# Substitutions in a Minibinder Directed at Hcp

The target is the type VI secretion system tube protein Hcp from Burkholderiales.

Target sequence: MSTQIFLHIEVQGRNITGEATTSGYEGEIEVNSFELGMEVRGTSSQTGTTKRQLSYGNLSITKYYDKASVNLARALERDAVFDHLRLTVDQHRIETQQQKDQSPIMLIELFDGRIEKIDIKLNDGGDKGATIEESIEFSYRKLEVGYVPLDVARRRRQAGMTFSATLPAVD

Starting binder sequence: MDLIVFDIRESFDDDDDDGPPPEEVDIRFVATRDNLEAIFRALLRAFRLVQRRGGRVTVKVRNA

Predicted starting complex, target first:
Amino acid sequence: MSTQIFLHIEVQGRNITGEATTSGYEGEIEVNSFELGMEVRGTSSQTGTTKRQLSYGNLSITKYYDKASVNLARALERDAVFDHLRLTVDQHRIETQQQKDQSPIMLIELFDGRIEKIDIKLNDGGDKGATIEESIEFSYRKLEVGYVPLDVARRRRQAGMTFSATLPAVD
Amino acid sequence: MDLIVFDIRESFDDDDDDGPPPEEVDIRFVATRDNLEAIFRALLRAFRLVQRRGGRVTVKVRNA
């Protein structure tokens, strides 16, 4: 009944453990929201020609402060590379039924990236009282977006529909 | 009731380099079991279209 968005992240071969207790997501990080974008545009160049540049935006998430927060901060401080990040949007928990094994989920996966920024904010929460929420930005070398059943998502990403992009090499 | 909201902002380049900038469209979906696949397909199409033809797409996903 709680969150529908979960984060799994491996930094240098080691998972960063969160506090999720939801079946199938035990120990993952509960996420409040995320944002991802991409842009391809022509540049007004100093050489007078227009060139297409592909730009993938960092993944931005929000989450409440939890036990993963210290390890995420440590990874930022050390400029550590994460090997794999998986963000799961689980729809069947919204609908609370029946074809759980057949319900679609959305996956966003990032590879070979870094934590770029962590902002911690005390929200007064209005009527709900204060909470500690943080925003985290992730860069990456490769992005995959998929839609798969939950059981398949754990082992067989290719069984669903996917979109993938590898960021171009830097100069 | 916990609802997932997809906010998609998109614009796609046209072939006219001298024309006005492409219009940006904001689309909000409230995800249900009946429409999640359609939302994902729309997002996937937008990413692929931007990748091929140029433009911009951003998706924000949150609990309502």

All structures and binding outcomes described here are computed predictions rather than measurements.

## 1. p.Ile4Val/p.Arg33Pro

In the binder's first strand, Ile4 rests against Hcp Gln4 and Val89, while loop residue Arg33 grazes Hcp Gln91 and Gln99. The p.Ile4Val/p.Arg33Pro variant is predicted to bind better and becomes the current lead. Val4 additionally reaches Hcp Gln91, Pro33 makes no lasting contact, and binder Asp2 and Asn63 gain hydrogen bonds. Either substitution may help seat the binder.

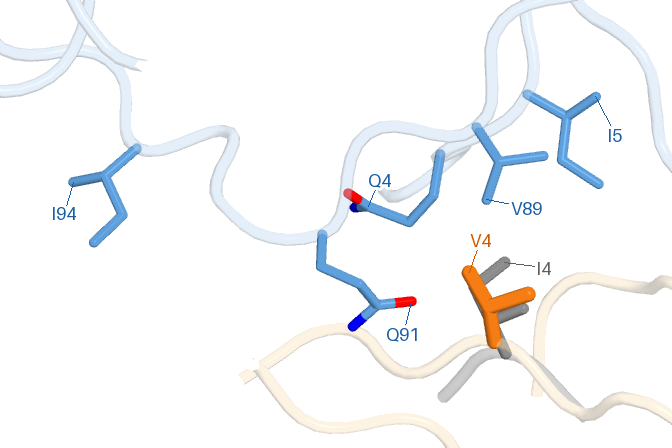
Substitution p.Ile4Val, with the old side chain gray, the new one orange, and Hcp residues including Gln4, Val89 and Gln91 blue. The close-ups each come from a single predicted structure, whose polar contacts are dashed; a bond that most other predictions lack is treated as absent in the text.

## 2. p.Leu36Met/p.Arg52Thr

On the binder's helix, Leu36 contacts Hcp Ile105 and Tyr147, and Arg52 brushes Hcp's own Arg52. The sequence containing p.Leu36Met/p.Arg52Thr binds more tightly in the model and is carried forward. Met36 lies against Hcp Val89, Gln91, Pro104 and Ile105, a patch its flexibility may suit. Thr52 remains peripheral, and binder Arg9 gains a salt bridge to Hcp Glu35.

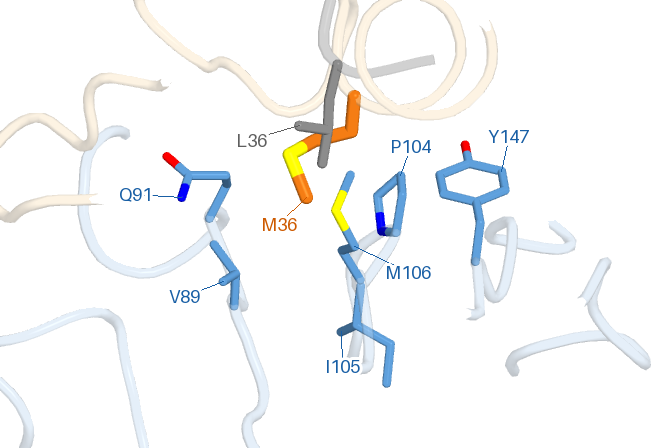
Substitution p.Leu36Met beside Hcp Val89, Gln91, Pro104 and Ile105.

## 3. p.Pro33Ala/p.Phe47Tyr

Binder Pro33 skims Hcp Gln91 and Pro104; helical Phe47 meets Hcp Met38, Val145 and Phe163. For predicted binding, this pair is harmful, and the lead stands. Ala33 stays marginal, Tyr47 loses Hcp Val145, and the Arg9 salt bridge disappears. The added hydroxyl may fit this nonpolar patch poorly.

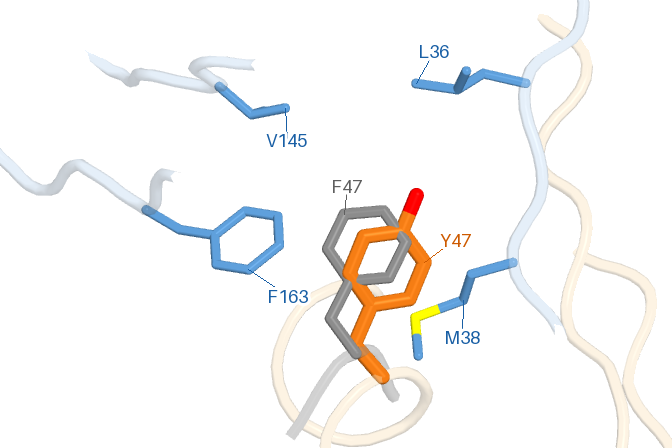
Substitution p.Phe47Tyr beside Hcp Met38, Val145 and Phe163.

## 4. p.Asp2Pro/p.Gln51Arg

Binder loop residue Asp2 hydrogen-bonds to Hcp Ser2, and helical Gln51 contacts Hcp Met38 and Phe163. With both replaced, the binder is expected to bind about as well as before, leaving the lead unchanged. Pro2 touches Hcp Ser2 without hydrogen bonds, while Arg51 keeps both partners, probably through its aliphatic stem.

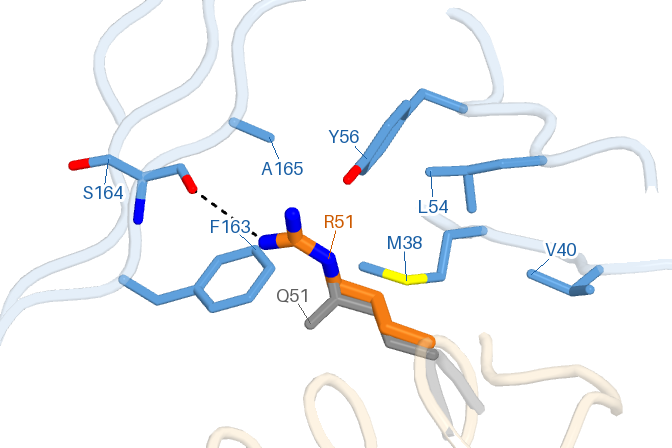
Substitution p.Gln51Arg beside Hcp Met38, Tyr56 and Phe163.

## 5. p.Phe6Tyr/p.Leu43Phe

Phe6, in the binder's first strand, contacts Hcp Val89 and Met106; helical Leu43 has no consistent target partner. The predicted change in binding is a large decrease, and the design is discarded. No reliable bound arrangement emerges, so a buried hydroxyl or crowding by Phe43 remain conjectures.

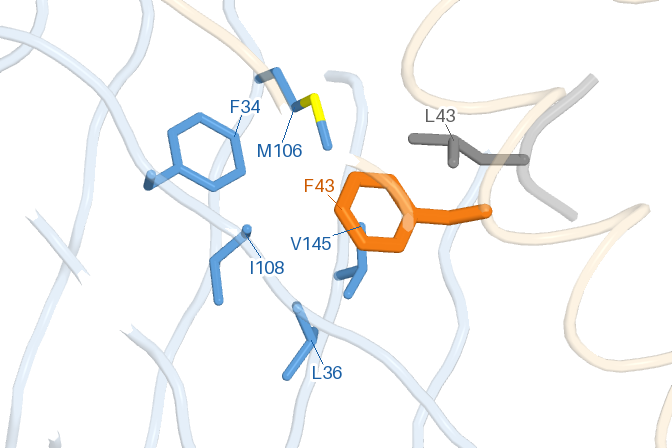
Substitution p.Leu43Phe with Hcp Phe34, Leu36 and Met106.

## 6. p.Asp2Ser/p.Arg53Glu

Binder Asp2 hydrogen-bonds to the backbone and side chain of Hcp Ser2, and helical Arg53 grazes Hcp Arg52. This variant is predicted to bind worse and is dropped. Binder Ser2 keeps the side-chain bond and touches Hcp Gln4. Glu53 forms a backbone hydrogen bond to Hcp Arg52 but no salt bridge, and the Arg9 bridge is lost. The charge reversal apparently offers little compensation.

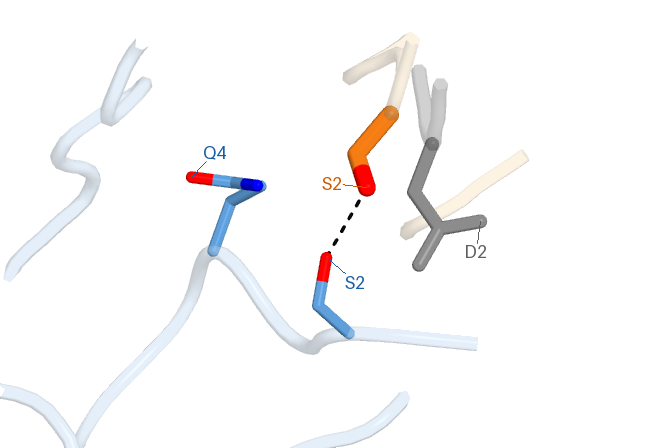
Substitution p.Asp2Ser beside Hcp Ser2 and Gln4.

## 7. p.Pro33Leu/p.Asn63His

Binder Pro33 lies at the interface margin, whereas third-strand Asn63 hydrogen-bonds to Hcp Thr3 and the backbone of Hcp Gln4, Val31 and Asn32. The sequence containing both substitutions binds more loosely in the model and is set aside. Leu33 contacts Hcp Met1, Gln91 and Pro104, but His63 merely rests on Hcp Asn32. Losing the amide's hydrogen-bond network probably outweighs the added packing.

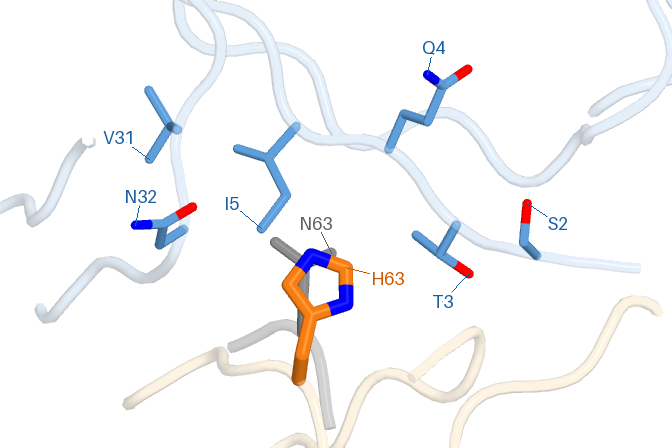
Substitution p.Asn63His beside Hcp Thr3, Gln4, Val31 and Asn32.

## 8. p.Gly54Ile/p.Asn63Val

Binder loop residue Gly54 brushes Hcp Val40 and Arg52, and Asn63 holds the network just described. For computed binding, this pair is very harmful and is not retained. The binder cannot be placed with confidence. Valine lacks side-chain hydrogen bonding, and isoleucine may strain the turn.

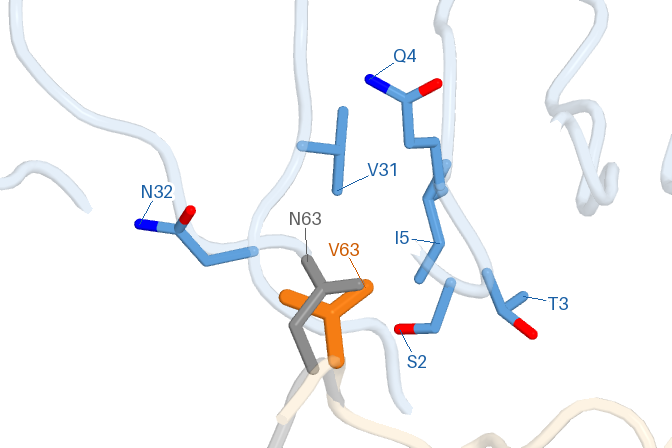
Substitution p.Asn63Val with Hcp Thr3, Gln4, Val31 and Asn32.

## 9. p.Phe6Leu/p.Val50Gln

Binder Phe6 sits against Hcp Val89 and Met106, and helical Val50 against Hcp Met38, Glu39 and Val40. With these substitutions, the binder ends up with far worse predicted binding, and the lead stands. No dependable complex is available to inspect; losing the aromatic ring or adding polarity at position 50 could each weaken hydrophobic packing.

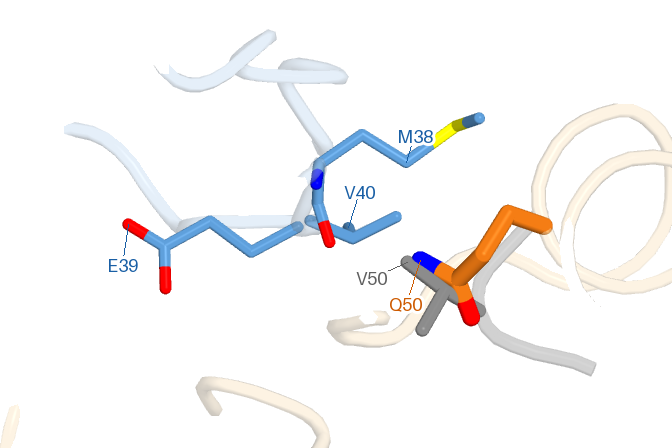
Substitution p.Val50Gln with Hcp Met38, Glu39 and Val40.

## 10. p.Lys60Met/p.Arg62Thr

On the binder's third strand, Lys60 contacts Hcp Glu35 and Arg62 contacts Hcp Ser33. The computed change in binding is a steep decrease, so neither substitution is kept. The binding mode becomes uncertain. Removing positive charge near the acidic Glu35 is one plausible cause.

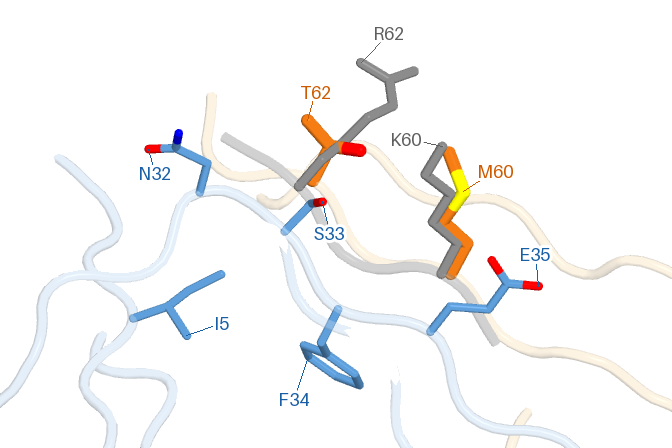
Substitutions p.Lys60Met/p.Arg62Thr with Hcp Ser33 and Glu35.

## 11. p.Phe40Met/p.Arg62Asn

Binder helix residue Phe40 spans Hcp Met106, Val145, Gly146, Tyr147 and Met161, while Arg62 meets Hcp Ser33. The variant is predicted to bind far worse and is dropped. Met40 retains only Hcp Met106 and Tyr147, and Asn62 scarcely reaches Hcp Asn32 and Ser33. Binder Phe6, Arg9 and Met36 also lose contacts. Either substitution could be responsible.

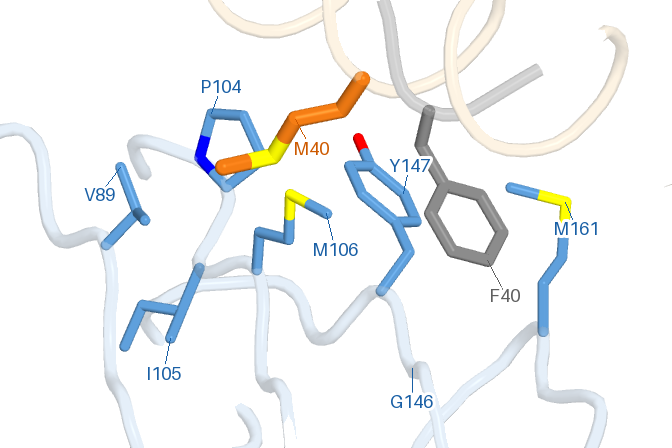
Substitution p.Phe40Met beside Hcp Met106, Tyr147 and Met161.

## 12. p.Asp34Glu/p.Phe40Val

Binder loop residue Asp34 has no stable target contact, and Phe40 covers the patch around Hcp Met106 and Tyr147. The sequence containing p.Asp34Glu/p.Phe40Val is predicted to bind more tightly and becomes the current lead. Glu34 remains unengaged and Val40 keeps only those two partners, while binder Leu44 exchanges Hcp Phe163 for Val145 and Met161. Binder Asp2 gains a backbone hydrogen bond to Hcp Gln91.

A compact residue may let the helix settle differently. Because Met40 has the same partners as Val40, suspicion in design 11 shifts toward p.Arg62Asn. The Arg9 salt bridge is lost here too, suggesting it is dispensable.

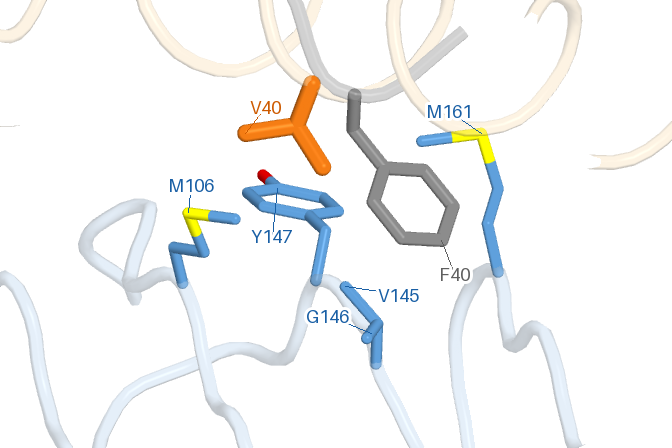
Substitution p.Phe40Val beside Hcp Met106, Val145 and Tyr147.

## 13. p.Val4Gly/p.Thr52Arg

Binder Val4 contacts Hcp Gln4, Val89 and Gln91; Thr52 now has no regular partner. For modelled binding, this pair is severely harmful and is rejected. No trustworthy placement results. Since earlier leads tolerate arginine at position 52, the likelier cause is glycine, which removes packing and may loosen the strand.

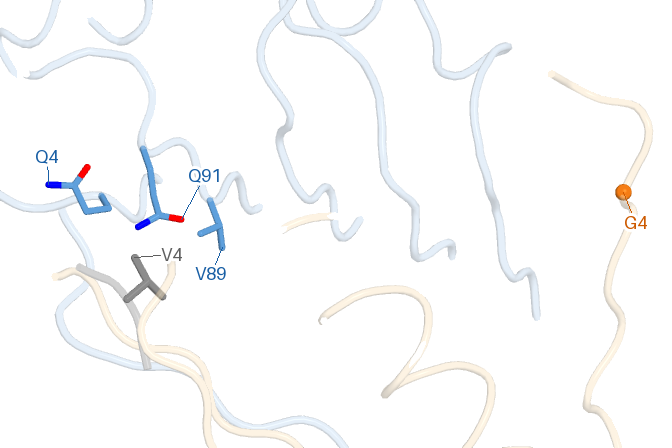
Substitution p.Val4Gly, overlaid on the earlier design's pose, with Hcp Gln4, Val89 and Gln91.

## 14. p.Val50Leu/p.Gly55Val

Binder Val50 lies against Hcp Met38, Glu39 and Val40, and Gly55 opens the third strand by pairing with the backbone of Hcp Val40. With both enlarged, the binder is expected to bind far worse, so the lead remains. Its position on Hcp is unresolved, but crowding at this junction is plausible.

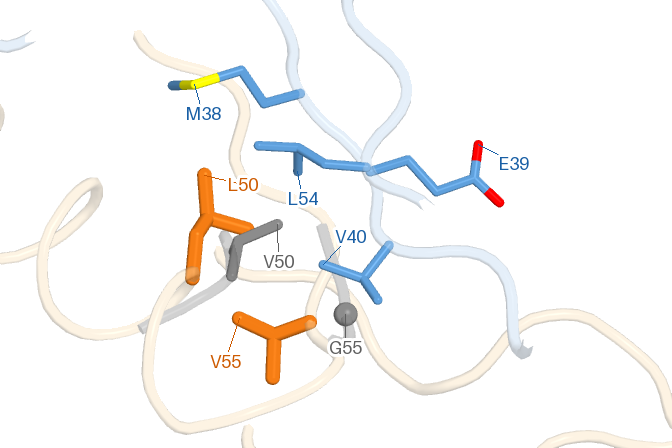
Substitutions p.Val50Leu/p.Gly55Val with Hcp Met38, Glu39 and Val40.

## 15. p.Ala31Val/p.Val57Ile

The backbone of Ala31, in the binder's second strand, hydrogen-bonds to Hcp Gln91; third-strand Val57 pairs with and leans on Hcp Met38. The predicted change in binding is a decrease, and the design is not adopted. Both new residues preserve these interactions, and Val31 adds packing against Hcp Gln91. Binder Met36 and Val61 gain contacts while Asp2 loses Hcp Gln4, which does not clearly explain the decline.

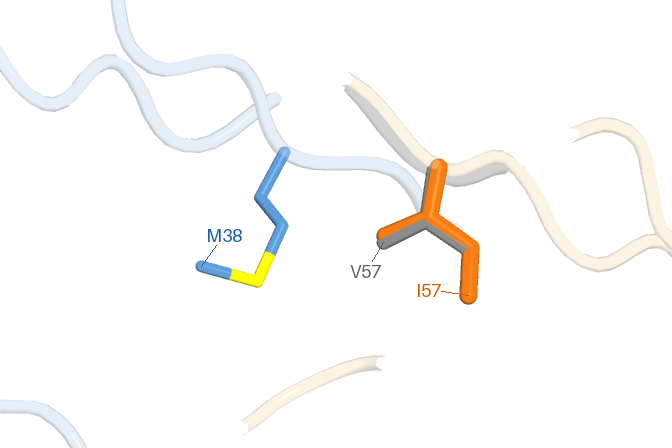
Substitution p.Val57Ile beside Hcp Met38.

## 16. p.Gly54Ala/p.Gly55Ala

Binder Gly54 skims Hcp Val40 and Arg52, and Gly55 pairs with the backbone of Hcp Val40. The double-alanine variant is predicted to bind far worse and is dropped. It yields no credible docked structure. The turn may require backbone angles, or a close approach, that favor glycine.

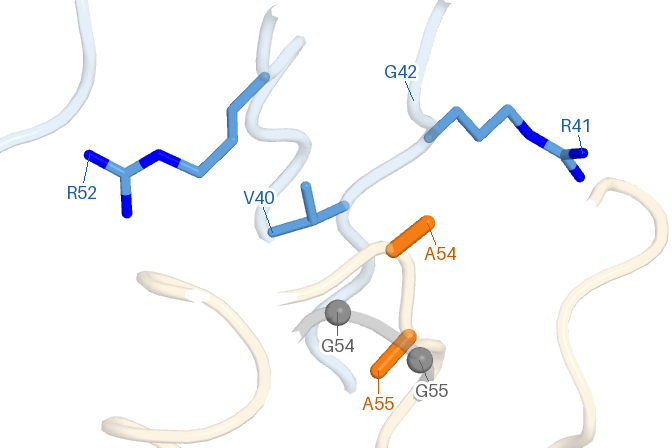
Substitutions p.Gly54Ala/p.Gly55Ala with Hcp Val40 and Arg52.

## 17. p.Asp2Asn/p.Leu3Arg

Binder Asp2 engages Hcp Ser2, Gln4 and Gln91, and its loop neighbor Leu3 grazes the latter two. The sequence containing this pair binds with roughly unchanged predicted tightness, and the lead is retained. Asn2 hydrogen-bonds to Hcp Met1 and Gln4 instead, while Arg3 stays peripheral, suggesting an adaptable terminus.

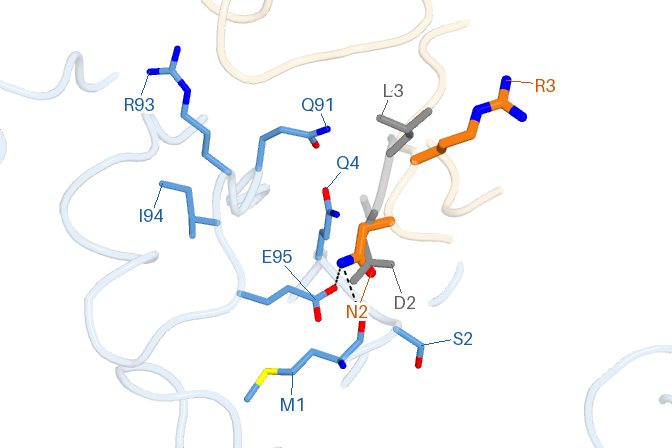
Substitutions p.Asp2Asn/p.Leu3Arg beside Hcp Met1, Ser2, Gln4 and Gln91.

## What Hcp wants from a binder

Design 12 is the best overall and is predicted to bind far better than the starting binder, with a confidently modelled interface. It carries p.Ile4Val/p.Arg33Pro/p.Asp34Glu/p.Leu36Met/p.Phe40Val/p.Arg52Thr.

Final binder sequence: MDLVVFDIRESFDDDDDDGPPPEEVDIRFVATPENMEAIVRALLRAFRLVQTRGGRVTVKVRNA

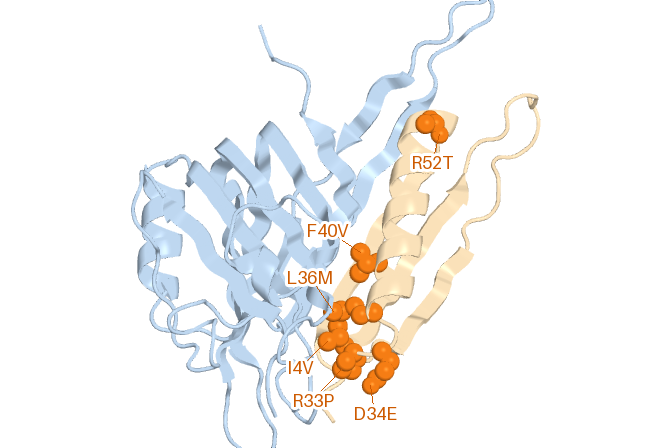
The final complex, with Hcp pale blue, the binder pale orange, and side chains that differ from the start as orange spheres.

The predictions favor a binder strand that pairs with Hcp, joining binder Gly55, Val57, Val59, Val61 and Asn63 to the backbone of Hcp Val40, Met38, Leu36, Phe34 and Asn32, respectively. Along it, they favor the small amide of Asn63 and long, basic residues at positions 60 and 62.

Beside this strand, they favor well-fitted hydrophobic side chains. Binder Val4 and Met36 meet Hcp Val89 and Gln91, aromatic Phe6 and compact Val40 cover Hcp Met106, and binder Leu44, Phe47 and Val50 line the surface around Hcp Val145, Phe163 and Met38. Binder positions 2, 3 and 51 tolerate some variation.

Because every design pairs two substitutions, individual preferences remain inferences. Within that limit, the predictions argue against replacing the glycines at 54 and 55, removing the side chain at 4, adding polar groups at 6, 47 or 50, and giving up Asn63 or the third strand's basic residues at 60 and 62.